# Designing a nanobody against phosphoglycerate mutase

The target, a phosphoglycerate mutase from Alphaproteobacteria: MAATIHLVRHGAHVEAGRVLTGRGSPLGLAPVGREQAAWAARRLTDVVRVETSPQRRTMETAAVIAEHFGLRQPFVADALDELDFGDWTGRAIADLADDPQWARWNEQRAVGQTPGGERMADAVARAVTHLEGLAQADWPGAIVCVSHADIIRGVVANYLGLSLDRVLAFDVDPGSITSLVVGDWGGHLLALNVHAG

The starting nanobody: QVQLVESGGGLVQAGDSLRLSCAASGRTFYLFSMGWFRQAPGKERERVASISTITGETDYADSVKGRFTISRDNAKRTLYLQMNTLKPEDTAVYYCAALKEYGWDYWGQGTQVTVSS

In silico complex, binder last:
Amino acid sequence: MAATIHLVRHGAHVEAGRVLTGRGSPLGLAPVGREQAAWAARRLTDVVRVETSPQRRTMETAAVIAEHFGLRQPFVADALDELDFGDWTGRAIADLADDPQWARWNEQRAVGQTPGGERMADAVARAVTHLEGLAQADWPGAIVCVSHADIIRGVVANYLGLSLDRVLAFDVDPGSITSLVVGDWGGHLLALNVHAG
Amino acid sequence: QVQLVESGGGLVQAGDSLRLSCAASGRTFYLFSMGWFRQAPGKERERVASISTITGETDYADSVKGRFTISRDNAKRTLYLQMNTLKPEDTAVYYCAALKEYGWDYWGQGTQVTVSS
């Protein structure tokens, strides 16, 4: 069996660009982020299930999409959660720019360590395993999974055989749609980073 | 890609004002923040001011608070730095920069500001 899966990055939130929010922010979407979610909902077709990371920003994005398709509340999936950044969580991006460990992390994500958090490879493994589990069922339409940029980048890298050191070589913008077909044989990238422009 | 081009630098006297501009082109819609940095000869580059493209919230280095104002004109895709009460210590090459996600990845070529005493 195979499933069509649309990975949606949550819309922009109020702390975007100021702090590394990770799993540490209770804040939801900024007004522009809600517009991004609405655009994604209108762009998607044939959606029969919406899943979301447990973060408020992803749950709010997922709710906009689920409402658009007349679906029940989105299913919360911990496997789609943001990377645990450990001790970097909540730090100002400006301060992290001076941290050599942060620089090495962004250059060498295949083996890099977050301070007390997840390795990127482990976060990708949990997301991929979840998507492959969804592909075991026969869905009458597409599944939307609302998640985070690094999770989506890692999933794409997994199915394309790209090193995790290279996940910042392509964009995954707020509210964007990245589409896959996932089956017993692996996965196939249909589209990457589709957004309003 | 995002391209940033600074203008408005020059030679001025202490106490004068100067306004820098930064024209942004390309895919600017997804930038989270923009800012001004400066680098004096023999010194490390430092952040002078930044503004969130999401909320409009601004932040300033202590050395320029109350004298410099960052602003943005979304329609013109232009970032400004109004520099009042200039001091010789403000002499530097000023760079416009943009933050997409995890760091300041886009930089202009810089514009020289020289403040004579």

The site includes the target's basic Arg9, Arg18 and Arg153, acidic Asp171 and Asp173, nonpolar Val14, Trp102 and Pro174, and the chain end at His195 to Gly197. Residues are numbered sequentially along each chain, without antibody numbering. All structures and changes in binding come from computation, not experiment. Each mutant is built on the working design, the best so far, and compared with it.

## I54V and E101D

What happens when side chains in CDR2 and CDR3 are shortened? Computed binding goes up, and this mutant becomes the working design. The binder's Asp101 keeps the salt bridges to target Arg9 and Arg153, while Val54 only brushes target Val32, against which isoleucine rested. Binder Phe29 newly meets target His195 and Gly197. Neither mutation can be credited alone.

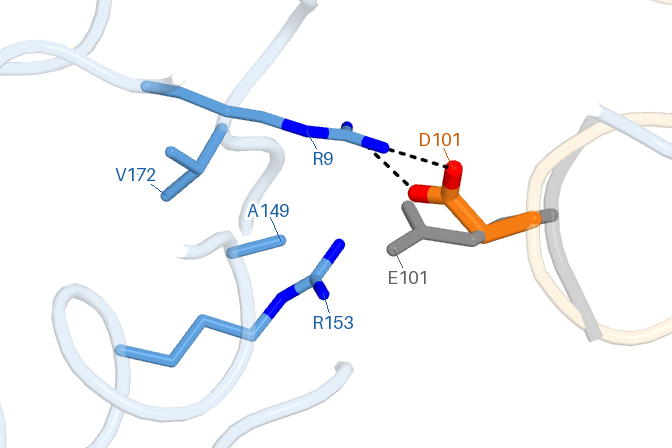
E101D near target Arg9 and Arg153, with the old side chain gray, the new one orange and target residues blue. In every panel, a dashed line is a polar contact in that particular model; the text goes by what most predictions agree on, which may be fewer bonds.

## Y30F, F32V and E57D

How does trimming both CDR1 and CDR2 fare? Predicted binding is weaker. The mutant cannot be placed reliably, so only the old contacts offer clues: binder Tyr30 lies against target Asp173, Pro174 and His195, Phe32 covers target Ala16, Gly17 and Pro174, and Glu57 pairs with target Arg18. Any of these may suffer.

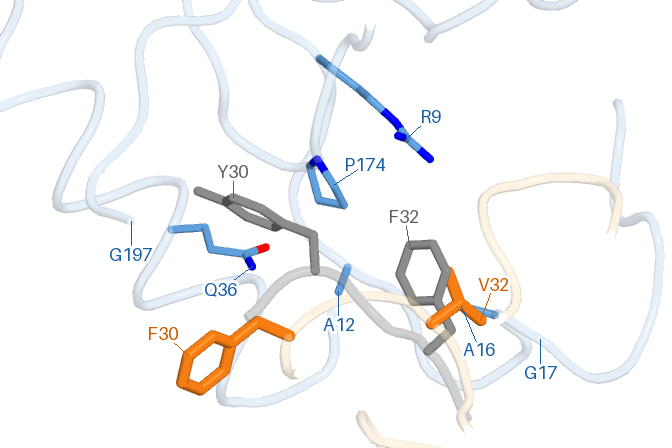
F32V and Y30F near target Ala16, Gly17 and Pro174.

## F29R

What does arginine do in place of a CDR1 ring? It makes a better predicted binder, and the mutation is kept. Phenylalanine leans on target His195 and Gly197, whereas arginine stays against Gly197 and hydrogen-bonds to its backbone. Phenylalanine's side chain cannot form that bond, a plausible reason for the gain.

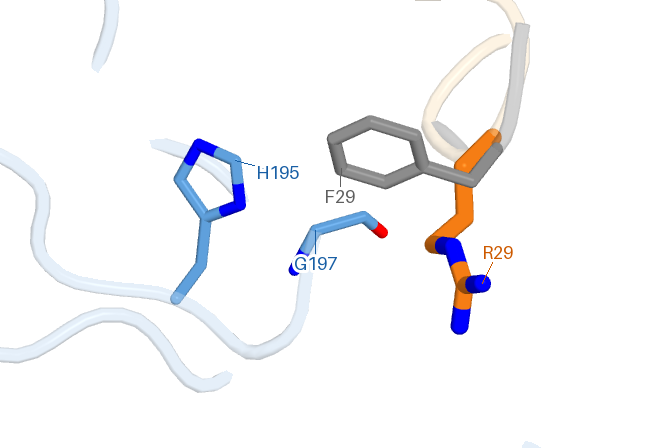
F29R near target His195 and Gly197.

## Y30V, E57D and K100N

What follows from a smaller residue in each CDR? The mutant comes out far behind in the prediction, with no dependable placement. Valine cannot reproduce binder Tyr30's hydrogen bond to target His195, and neutral asparagine cannot replace Lys100's salt bridges to target Asp171 and Asp173. Aspartate also shortens the reach toward target Arg18.

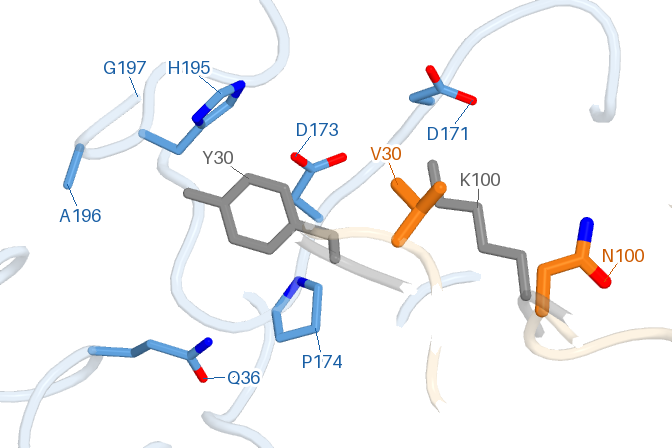
Y30V and K100N near target Asp171, Asp173 and His195.

## S52R and V54R

How do added arginines in CDR2 perform? Computed binding drops sharply, and the binder's position is uncertain. Its Ser52 has no lasting contact, and Val54 only grazes target His13, Ala16, Ala30 and Val32. Long, positive side chains may crowd this surface or repel target Arg18.

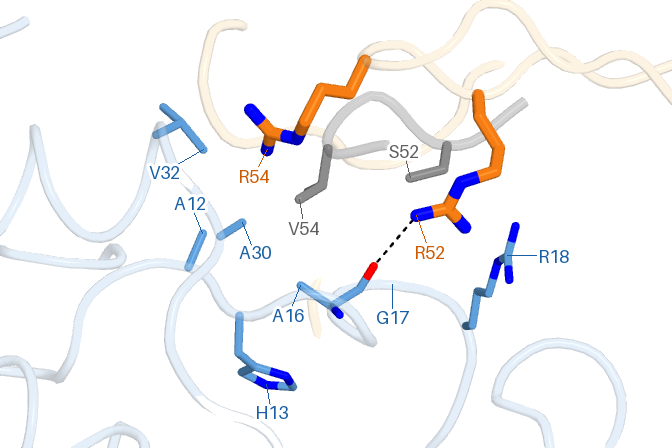
S52R and V54R near target Ala16, Arg18 and Val32.

## F32I, S33D and D101P

What if CDR1 trades a ring and gains an acid while CDR3 takes a proline? This is a much poorer predicted binder, without a trustworthy arrangement. Proline removes the charge that pairs binder Asp101 with target Arg9 and Arg153, and restricts the backbone. Phe32's ring is also gone, and the effect of Asp33 cannot be separated.

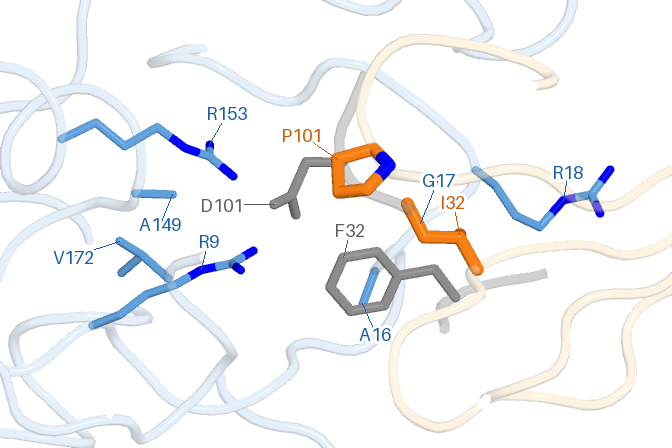
F32I and D101P near target Arg9, Gly17 and Arg153.

## R29Y, Y30F and T55Y

How do new aromatics in CDR1 and CDR2 compare? They underperform badly in silico, and no convincing complex emerges. The mutations remove the binder's Arg29 side chain and Tyr30 hydroxyl, which hydrogen-bond to target Gly197 and His195 respectively. Tyr55 adds bulk where threonine just reaches target Val14.

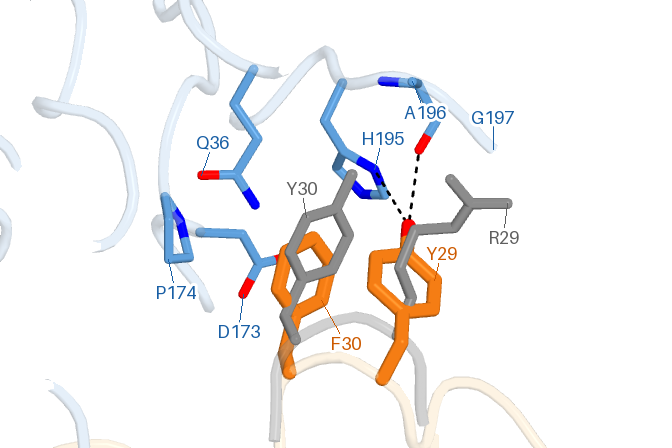
Y30F and R29Y near target His195 and Gly197.

## T55V, E57I and G103L

What comes of making CDR2 and CDR3 more hydrophobic? Predicted binding is stronger, and all three mutations carry forward. Binder Val55 settles against target Val14, Ile57 trades a salt bridge for packing along target Arg18, and Leu103 reaches target Asn106. Binder Tyr30 also bonds to target Ala196's backbone. The added packing seems to outweigh the lost charge pair and binder Tyr102's lost contacts with target Asp150 and Leu168.

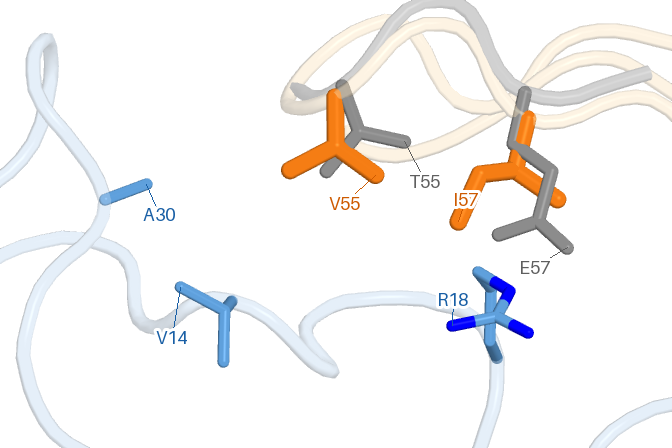
T55V and E57I near target Val14 and Arg18.

## Y30F, S52E and V54M

What if CDR1 loses a hydroxyl while CDR2 side chains grow? Computed binding goes down steeply. Binder Phe30 keeps tyrosine's neighbours but cannot bond to target Ala196. Glu52 touches target Arg18 without forming a salt bridge, and Met54 remains loosely engaged. Binder Phe32 and Val55 lose target Pro174 and Val14, and new salt bridges from framework Arg47 evidently do not compensate.

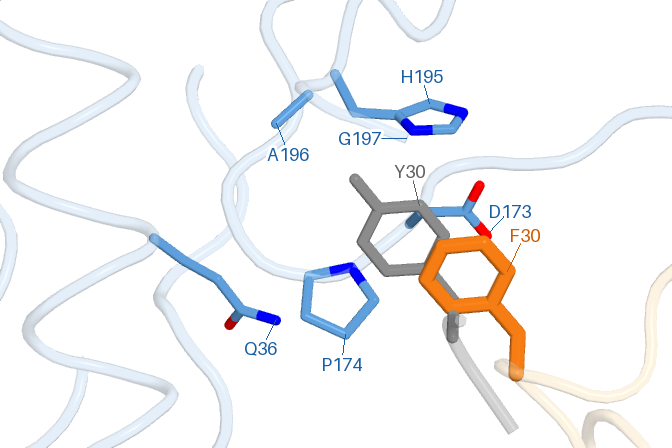
Y30F near target Asp173, His195 and Ala196.

## Y30P and I57F

How do proline in CDR1 and phenylalanine in CDR2 fare? Predicted binding is far weaker. Binder Pro30 retains target Asp173 and Pro174 but loses His195 and the bond to Ala196, while Phe57 meets target Arg18 as isoleucine does. Binder Arg27 and Arg29 also lose hydrogen bonds to the target's chain end, suggesting a disturbed CDR1.

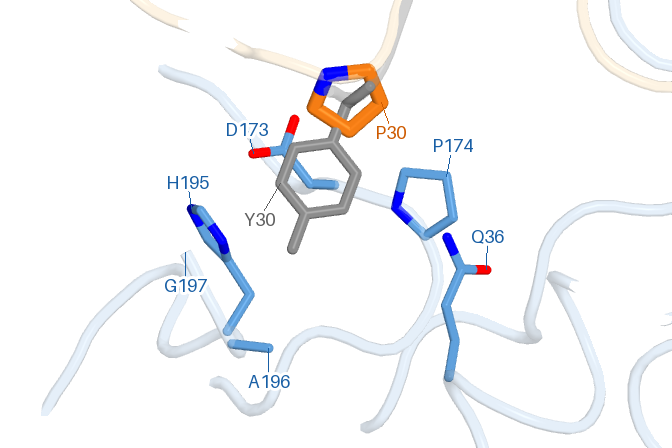
Y30P near target Asp173, Pro174 and His195.

## F32Y, S33A and K100R

What do three conservative substitutions achieve? The mutant underperforms heavily in silico. Binder Tyr32 gains a hydrogen bond to target Arg9, and Ala33 skims target Gly17 as serine does. Arg100 keeps the salt bridge to target Asp171, but loses Asp173 and approaches the like-charged Arg153. That repulsion may contribute, though it is not tested alone.

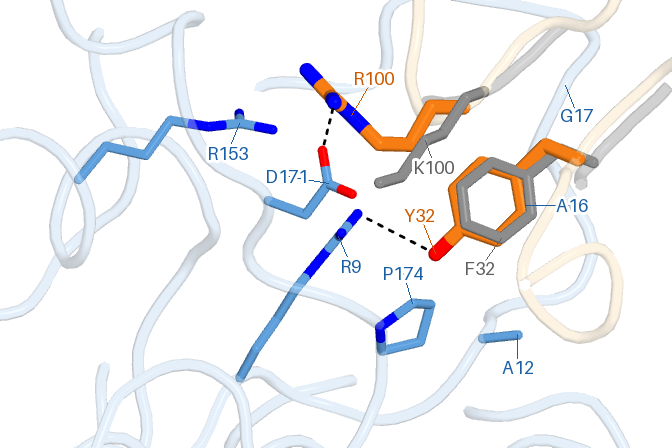
F32Y and K100R near target Arg9, Arg153 and Asp171.

## R29E, Y30F and L99N

What is the effect of a charge reversal, a lost hydroxyl and a polar CDR3 substitution? The result is a poorer predicted binder. Its Glu29 and Phe30 lose the backbone hydrogen bonds to target Gly197 and Ala196, and Asn99 sits more loosely than leucine at target Gly17. A new salt bridge from binder Asp59 to target Arg18 appears insufficient.

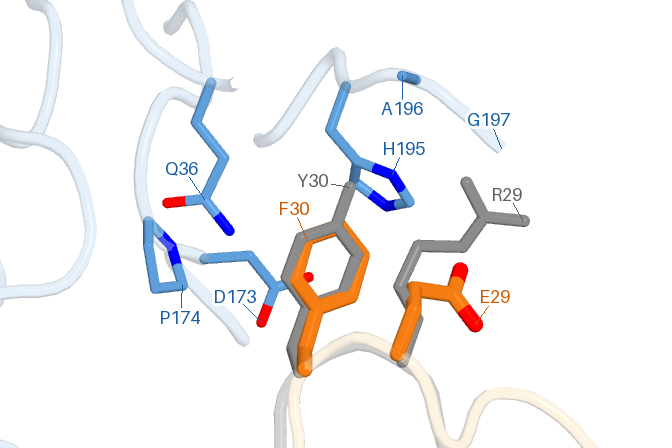
Y30F and R29E near target Ala196 and Gly197.

## Y30H, F32S and S33G

How does a smaller CDR1 surface compare? It comes out behind in the prediction. Binder His30 hydrogen-bonds to target Asp173 but gives up Pro174 and the bond to Ala196. Ser32 scarcely reaches target Ala16 and Gly17, and Gly33 has no stable contact. Lost packing is a likely cost.

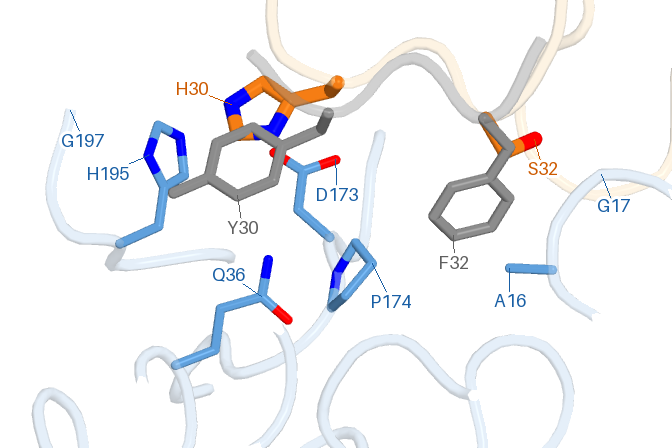
Y30H and F32S near target Gly17, Asp173 and Pro174.

## F32L, I57E and L103G

What if two earlier mutations are reversed and Phe32 becomes leucine? Computed binding falls a long way. Binder Glu57 regains its salt bridge to target Arg18, but Gly103 cannot reach target Asn106, Leu32 misses target Pro174, and Tyr30 loses its bond to target Ala196. The restored charge pair seemingly cannot offset these losses.

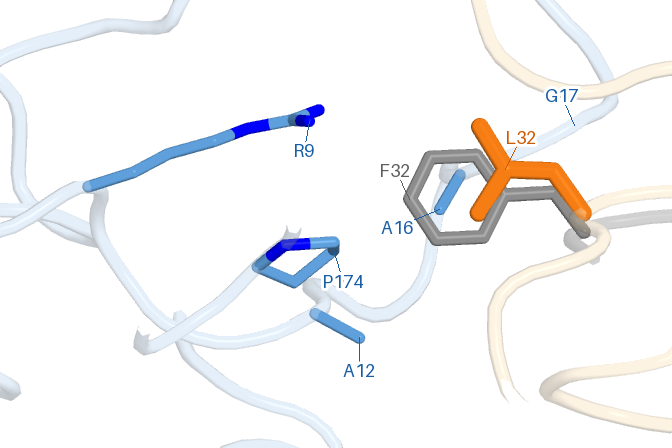
F32L near target Ala16, Gly17 and Pro174.

## S33A, L99V and D105K

What do two smaller side chains and a CDR3 charge reversal bring? The mutant outperforms the working design in silico and replaces it. Binder Ala33 now rests on target Gly17 as Val99 eases away. Lys105 lightly approaches target Leu168 and Asp171, where positive charge may suit better than aspartate. Binder Asp59 pairs with target Arg18 and Leu103 meets target Trp102, although Tyr30 loses its bond to target Ala196. S33A also appears in a losing mutant, so its own contribution is unclear.

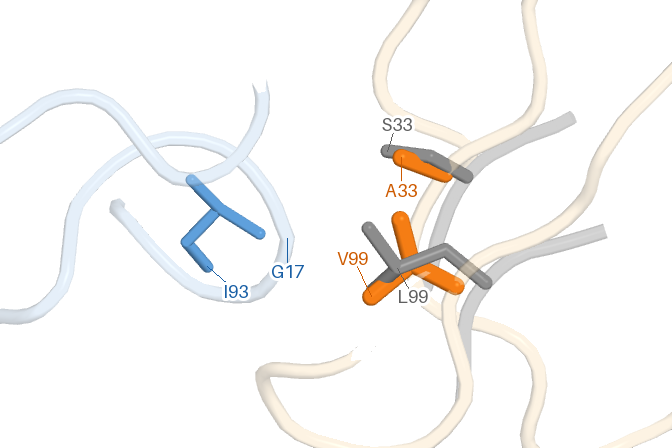
L99V and S33A near target Gly17 and Ile93.

## Y30T, F32I and V54M

How do branched side chains in CDR1 and a methionine in CDR2 perform? Predicted binding is much weaker. Binder Thr30 loses target Pro174 and His195, and Ile32 retains only target Gly17. Met54 reaches target Pro174, but the nanobody shifts, and its Ser52, Ile57 and Asp59 all leave target Arg18. The rings may help hold the binder's orientation.

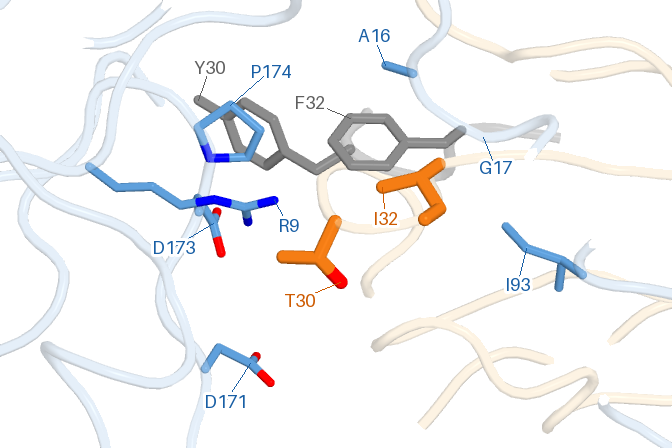
Y30T and F32I near target Gly17, Asp173 and Pro174.

## What the target wants

The best design combines F29R, S33A, I54V, T55V, E57I, L99V, E101D, G103L and D105K: QVQLVESGGGLVQAGDSLRLSCAASGRTRYLFAMGWFRQAPGKERERVASISTVVGITDYADSVKGRFTISRDNAKRTLYLQMNTLKPEDTAVYYCAAVKDYLWKYWGQGTQVTVSS

It is a far better predicted binder than the start, with a moderately confident modelled interface.

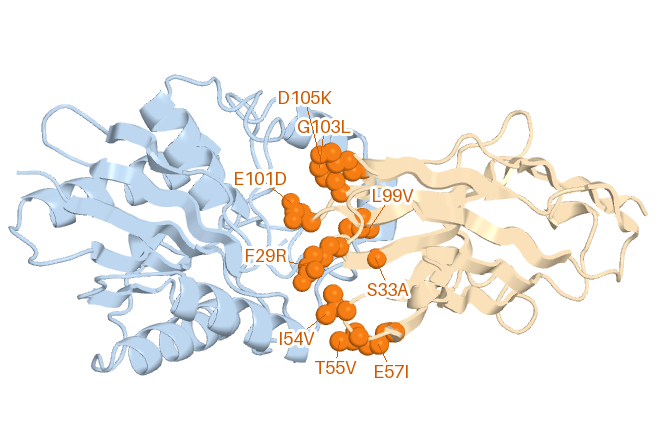
The final complex, with the target pale blue, the binder pale orange and side chains that differ from the start as orange spheres.

In CDR1, the predictions favor Arg29 bonding to target Gly197, the only mutation tested alone, and Tyr30 and Phe32 lying against target Pro174. Every mutant replacing either ring falls behind, though always with other mutations present.

In CDR2, they favor compact hydrophobic residues: Val54 at target Ala12, Val55 at target Val14 and Ile57 along target Arg18, which pairs with the binder's Asp59.

In CDR3, they favor complementary charges, with Lys100 facing target Asp173 and Asp101 facing target Arg9 and Arg153. Binder Tyr102 and Leu103 supply packing against target Trp102, and Trp104 against target Ile93, Ala94 and Ala97.

The predictions argue against replacing the CDR1 rings, enlarging binder positions 52 and 54, removing the charges at 100 and 101, or bringing positive charge close to target Arg153.